Researcher: The target is molybdenum cofactor cytidylyltransferase from Clostridia: MNIYSIILAAGEGRRAGGNKLSKPIGGRPMLEWVLKSAVKARFAGVILVAGKEKDFCEKLGNMYGVTVLYNPDFKSGMSSSLKKGVSGLPAGCDGFAVMLGDMPFVKTETLNLLIREFEKWPYIVAPVFDGKRGHPPIISVEFRAKIMELSGDIGARNVIQNHIERVRLVDVEDEGVVKDIDTF

The starting nanobody, numbered sequentially, is: QVQLVESGGGLVQAGGSLRLSCAASGFTISNSTLYWYRQAPGKEREWVAAISSRSGLTRYADSVKGRFTISRDNAKNTVYLQMNSLKPEDTAVYYCNVYIIIDAYRVLSYWGQGTQVTVSA

Predicted complex (target, then binder):
Amino acid sequence: MNIYSIILAAGEGRRAGGNKLSKPIGGRPMLEWVLKSAVKARFAGVILVAGKEKDFCEKLGNMYGVTVLYNPDFKSGMSSSLKKGVSGLPAGCDGFAVMLGDMPFVKTETLNLLIREFEKWPYIVAPVFDGKRGHPPIISVEFRAKIMELSGDIGARNVIQNHIERVRLVDVEDEGVVKDIDTF
Amino acid sequence: QVQLVESGGGLVQAGGSLRLSCAASGFTISNSTLYWYRQAPGKEREWVAAISSRSGLTRYADSVKGRFTISRDNAKNTVYLQMNSLKPEDTAVYYCNVYIIIDAYRVLSYWGQGTQVTVSA
């Protein structure tokens, strides 16, 4: 199966004083940790959706050999960036992971586990840590039209909730699936 | 109050059949996706089969496709695993599992105690 990663990196980072994705975590930009994990995983390709930090995202994308898409409507809310990423998926794509640029602790082995579970359950797969629903979900391209109908600050969680009987939840031992960075 | 109780395990010769049952209480199985897992000694627990809620969509691990059938009886609030053409490699403790969605952020995961299946050569 051809499963892509879409990394949403278009947020403004206002609570972190702006330019959140470029701020260091362990001596490395936060977004770079997300890219490293995605590139090492068994995705067929990686798409990075940039917004406010466009030049930074393009630099990192070139460094890691991933496709960078700029969303000029990034201030319209999360749905515009997700739609931009989904619009960039190639023909023959079977599914896509919705990864968040502010969640640097998701492990490569967790991503690979979710990919394997999606191959067994090719609809919607999502991680759970300690009873908490986490990121990234992997979503079949059959839901592409539903994604393209989203508006405002609505993300993939809405599509997942509206199709819950198609969702397989996977227990993981990776706290990174529920741990985002809001402030420094 | 959610409880899952597996039964129907036992000792069987290779090529034989068993039917496992998972009796559920404290929730209605028609509203949930239910899973069978198994764990052989010294190995990781592995997914075997799933049956979706109202759609009746079924999926199987490659190792059991064509031999195992998952089904449910909503009136008895029970899920079944029919296991045919059993192999020694099918020897494991078999577990029933469900996730109950609380809201957009939380779930509860429930497991049965398991039932032993032993397949002799």

Modeller: All structures and binding effects here are computed, not measured.

Researcher: True or false: changing the binder's Thr33 to Ile weakens predicted binding.

Modeller: True, it weakens. Thr33, in CDR1, only grazes the target's Glu165. With Ile the complex cannot be placed reliably, and that faint contact doesn't explain why. The starting design remains the incumbent.

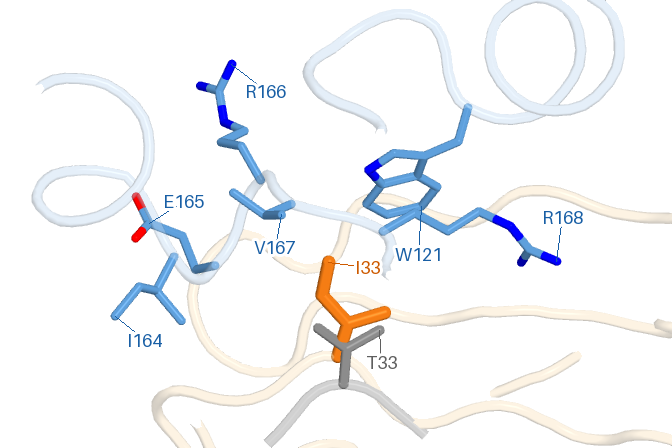
Thr33 to Ile near Trp121 and Glu165, with the old side chain gray, the new orange and target residues blue. Here and below, any dashes link polar atoms that lie close in one sampled model; the text counts only contacts that most of the models share.

Researcher: Might a mutant with Tyr35 to Phe, Ser55 to Thr and Tyr99 to His bind more poorly?

Modeller: Yes, poorer binding is expected. Tyr35 rests against the target's Arg168, and Ser55 brushes its Glu165. Tyr99, in CDR3, lies against its Leu169 and Asp171, hydrogen bonding to the latter. Shorter His may not reach, but the pose is uncertain and no edit is isolated.

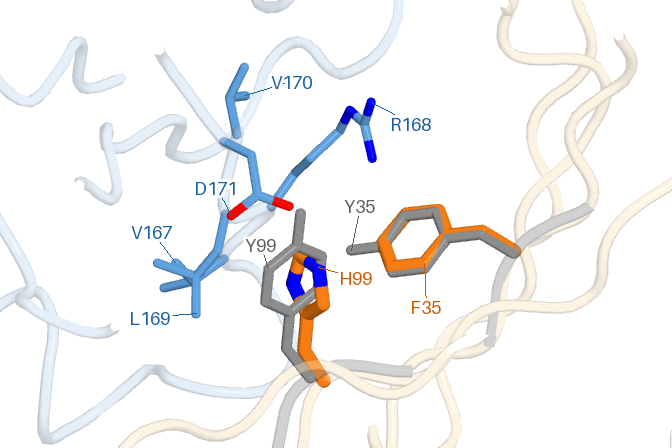
Tyr99 to His and Tyr35 to Phe, overlaid on the earlier pose near Arg168, Leu169 and Asp171.

Researcher: What verdict would you give Asn31 to Thr, Thr33 to Leu and Tyr105 to Trp?

Modeller: Unfavourable; predicted binding goes down. The CDR1 residues hardly engage, while Tyr105 leans on the target's Arg157 and pairs backbones with its Arg133. Trp might crowd that spot, though without a dependable pose any of the edits could be responsible.

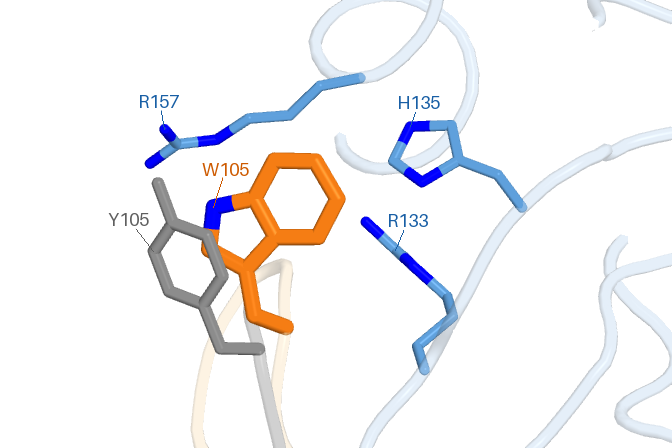
Tyr105 to Trp beside the target's Arg133, His135 and Arg157.

Researcher: Consider Ser32 to His, Thr33 to Ile and Ser109 to Lys. Do they raise, lower or preserve binding?

Modeller: They raise predicted binding, making this the incumbent. Ile33 nestles against the target's Trp121, Glu165, Arg166 and Val167. Lys109 forms a salt bridge with its Asp171, which Ser barely reached, while position 32 still makes no lasting contact. The binder's Ser52 also gains a hydrogen bond to the target's Glu165 backbone. Since Ile33 lost ground alone, its fit apparently depends on the accompanying edits.

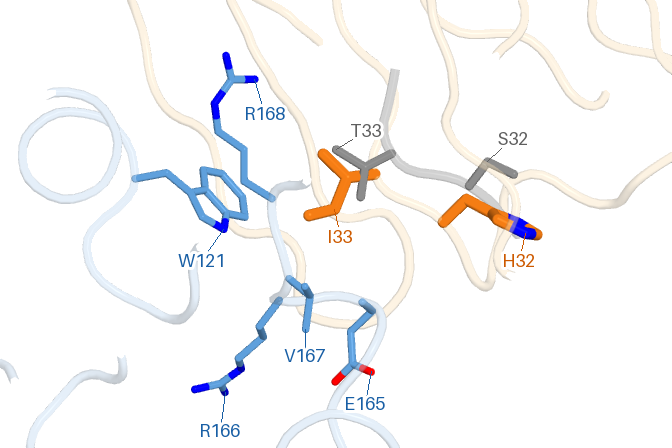
Thr33 to Ile and Ser32 to His near the target's Trp121, Glu165, Arg166 and Val167.

Researcher: True or false: Val107 to Asn weakens predicted binding.

Modeller: True, and sharply. This CDR3 valine sits among the target's Val128, Gly131, Arg133 and Leu169, pairing backbones with Gly131. Asn leaves no trustworthy pose, probably because a polar amide suits that largely greasy site badly.

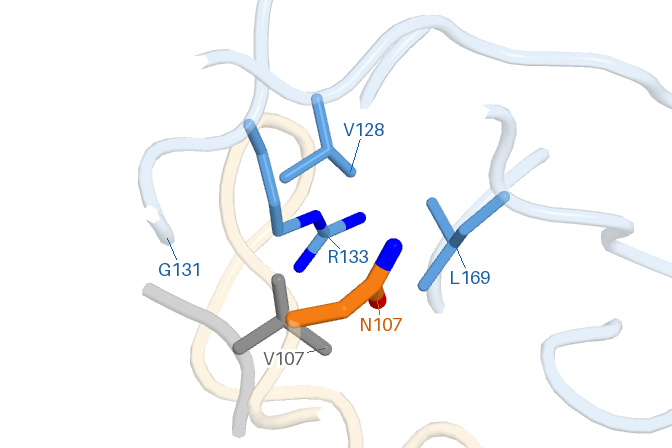
Val107 to Asn, overlaid on the earlier pose among Val128, Gly131, Arg133 and Leu169.

Researcher: Might Tyr35 to Phe, Leu57 to Phe and Tyr99 to Ala give poorer binding?

Modeller: Yes, far poorer binding is expected, with no settled pose. Leu57, in CDR2, touches the target's Tyr123 and Arg166, where Phe may fit awkwardly. Ala99 lacks the ring and hydroxyl that engage its Leu169 and Asp171. Both mutants replacing Tyr35 and Tyr99 lose ground, but neither separates their roles.

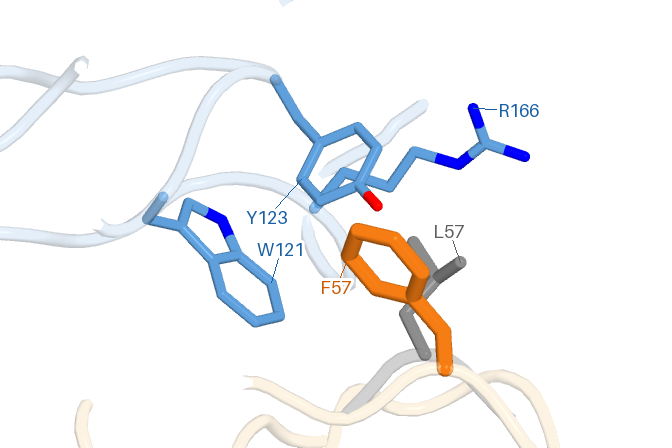
Leu57 to Phe, overlaid on the earlier pose near Trp121, Tyr123 and Arg166.

Researcher: What is your verdict on Ser55 to Asp with Tyr105 to Glu?

Modeller: Very favourable; predicted binding rises greatly, giving a new incumbent. Asp55 turns a glancing CDR2 contact into a salt bridge with the target's Arg166. Glu105 keeps the backbone pairing with its Arg133, and the binder's Ala104 takes over from Asp103 in bonding to that arginine. Acids plausibly suit these arginine-rich surroundings, though Glu105 shows no salt bridge.

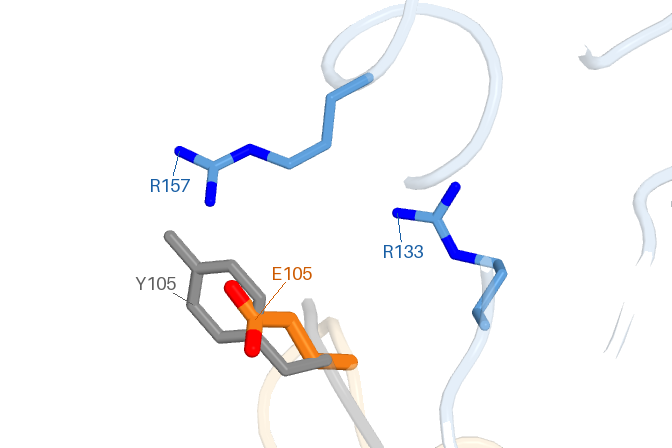
Tyr105 to Glu beside the target's Arg133 and Arg157.

Researcher: Consider Asp55 to Ile. Does it raise, lower or preserve binding?

Modeller: It lowers predicted binding. Ile only skims the target's Glu165 and Arg166, the salt bridge disappears, and the binder's Leu57 loses contact with Arg166. That suggests Asp55 supplies at least part of the preceding gain, and it stays.

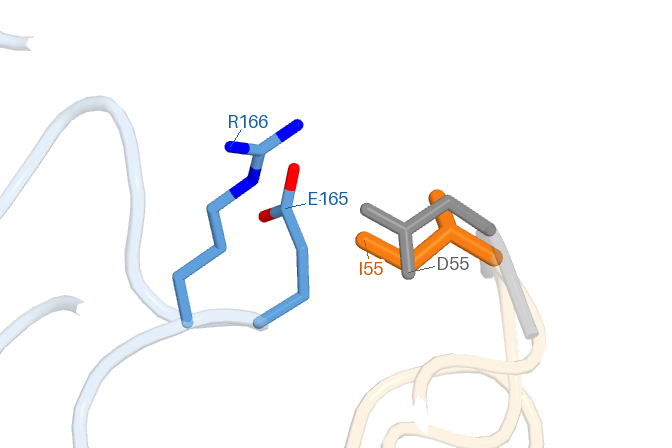
Asp55 to Ile near the target's Glu165 and Arg166.

Researcher: True or false: Ser52 to Asp with Ala104 to Phe weakens predicted binding.

Modeller: True, severely, and the placement becomes uncertain. Ser52 touches the target's Trp121 and hydrogen bonds to its Glu165 backbone, while Ala104's backbone bonds to its Arg133. An acid beside Glu165 or a bulky ring in CDR3 could each be disruptive.

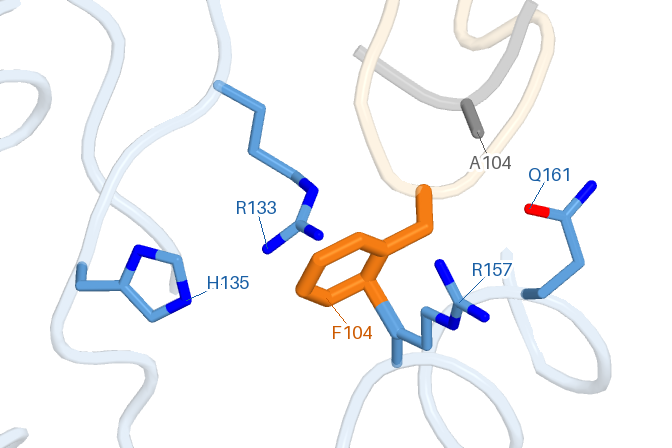
Ala104 to Phe near the target's Arg133, His135, Arg157 and Gln161.

Researcher: Might the Ile101 to Thr mutant bind more poorly?

Modeller: No; predicted binding is similar. Smaller Thr keeps this CDR3 position against the target's Ile164 but gives up its Leu169, so that contact seems dispensable. The incumbent retains Ile.

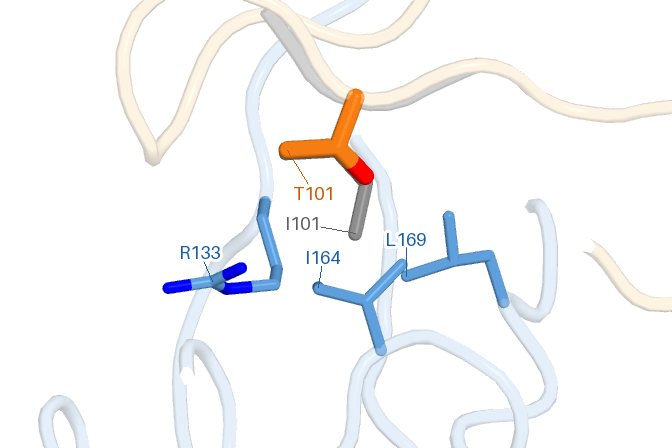
Ile101 to Thr near the target's Arg133, Ile164 and Leu169.

Researcher: What verdict would you give Ser53 to Gly?

Modeller: Favourable; predicted binding goes up, and this becomes the incumbent. Neither residue steadily touches the target, so contacts don't explain it. Glycine may let CDR2 bend more comfortably.

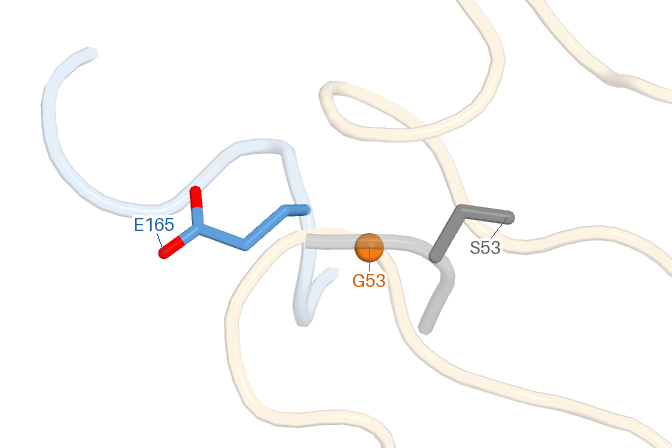
Ser53 to Gly near the target's Glu165.

Researcher: Consider Asn31 to Arg with Ala50 to Tyr. Do they raise, lower or preserve binding?

Modeller: They lower predicted binding steeply. Asn31 just brushes the target's Ile164 and Glu165, whereas Ala50, in CDR2, sits against its Trp121. Tyr may not fit there, though the pose is unreliable and Arg31 could contribute.

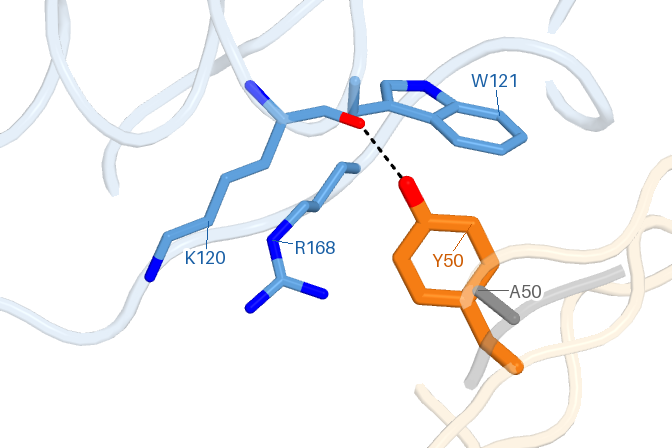
Ala50 to Tyr near the target's Lys120, Trp121 and Arg168.

Researcher: True or false: Asn31 to Asp weakens predicted binding.

Modeller: False; it barely shifts. Asp grazes the target's Ile164 and Glu165 as Asn does, suggesting a peripheral position. The binder's Gly53 gains a backbone hydrogen bond with Glu165 without evident benefit, and Asn31 stays.

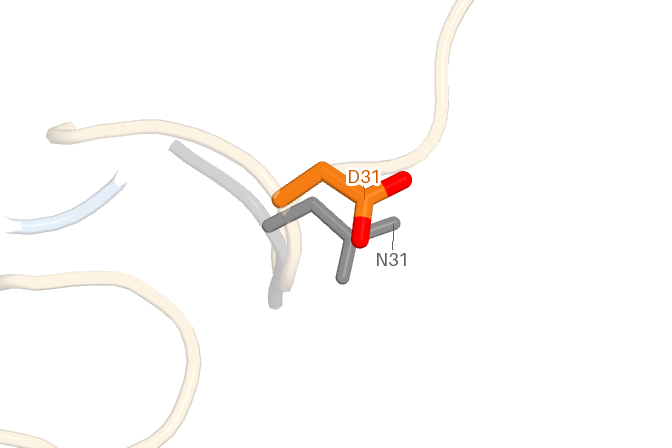
Asn31 to Asp, with no target residue close enough to draw.

Researcher: Might Ala50 to Phe with Arg54 to Lys give poorer binding?

Modeller: Yes, much poorer binding is expected, with no credible placement. Arg54 forms a salt bridge with the target's Glu165, and Lys keeps the charge. That points toward another ring crowding its Trp121, although position 50 is never changed alone.

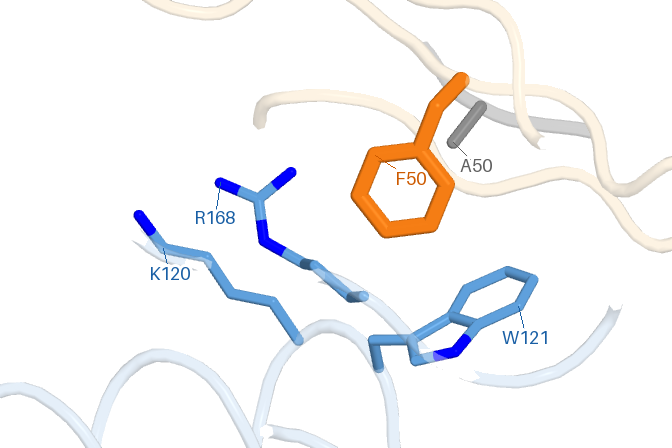
Ala50 to Phe near the target's Lys120, Trp121 and Arg168.

Researcher: What is your verdict on Ile29 to Phe with Leu34 to Met?

Modeller: Favourable; predicted binding goes up, so both are kept. Neither CDR1 position holds a target contact before or after. The binder's Arg54 stops leaning on the target's Glu165, and Asp55 comes near that like charge. These shifts don't explain the gain, which may reflect the nanobody's internal packing.

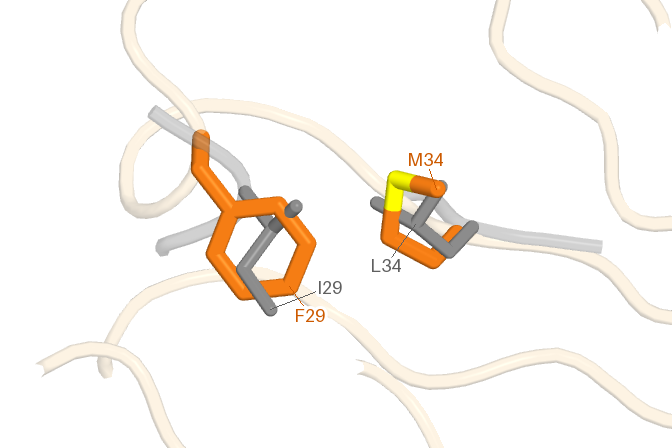
Ile29 to Phe and Leu34 to Met, with no target residue close enough to draw.

Researcher: Which design comes out best?

Modeller: That mutant, predicted to bind far better than the start, with a confidently modelled interface. It carries Phe29, His32, Ile33, Met34, Gly53, Asp55, Glu105 and Lys109: QVQLVESGGGLVQAGGSLRLSCAASGFTFSNHIMYWYRQAPGKEREWVAAISGRDGLTRYADSVKGRFTISRDNAKNTVYLQMNSLKPEDTAVYYCNVYIIIDAERVLKYWGQGTQVTVSA

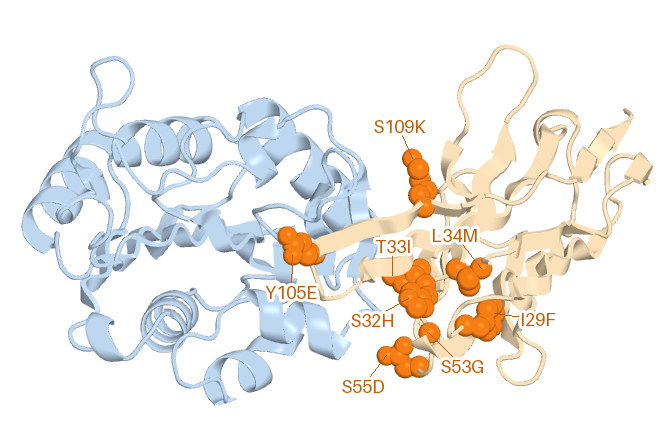
The final complex, target pale blue and binder pale orange, with changed side chains as orange spheres.

Researcher: What does this target want from a binder?

Modeller: The predictions favour nonpolar contact supported by paired charges. The binder's Val107 fills the patch at the target's Val128 and Leu169, while Ile33, given its companion edits, meets Trp121. Tyrosines at binder positions 35 and 37 engage the target's Arg168, and Tyr99 its Leu169 and Asp171. An acid at 55 suits the target's Arg166, Lys109 complements its Asp171, and the CDR3 backbone bonds to its Gly131, Arg133 and Arg157.

The predictions argue against a polar amide at binder position 107 or losing the acid at 55. Less certainly, because those edits come in groups, they favour keeping Tyr35, Tyr99 and small residues at 50, 52 and 104. Positions 31 and 101 tolerate modest changes, and residues that don't touch the target, such as Gly53, can still improve predicted binding.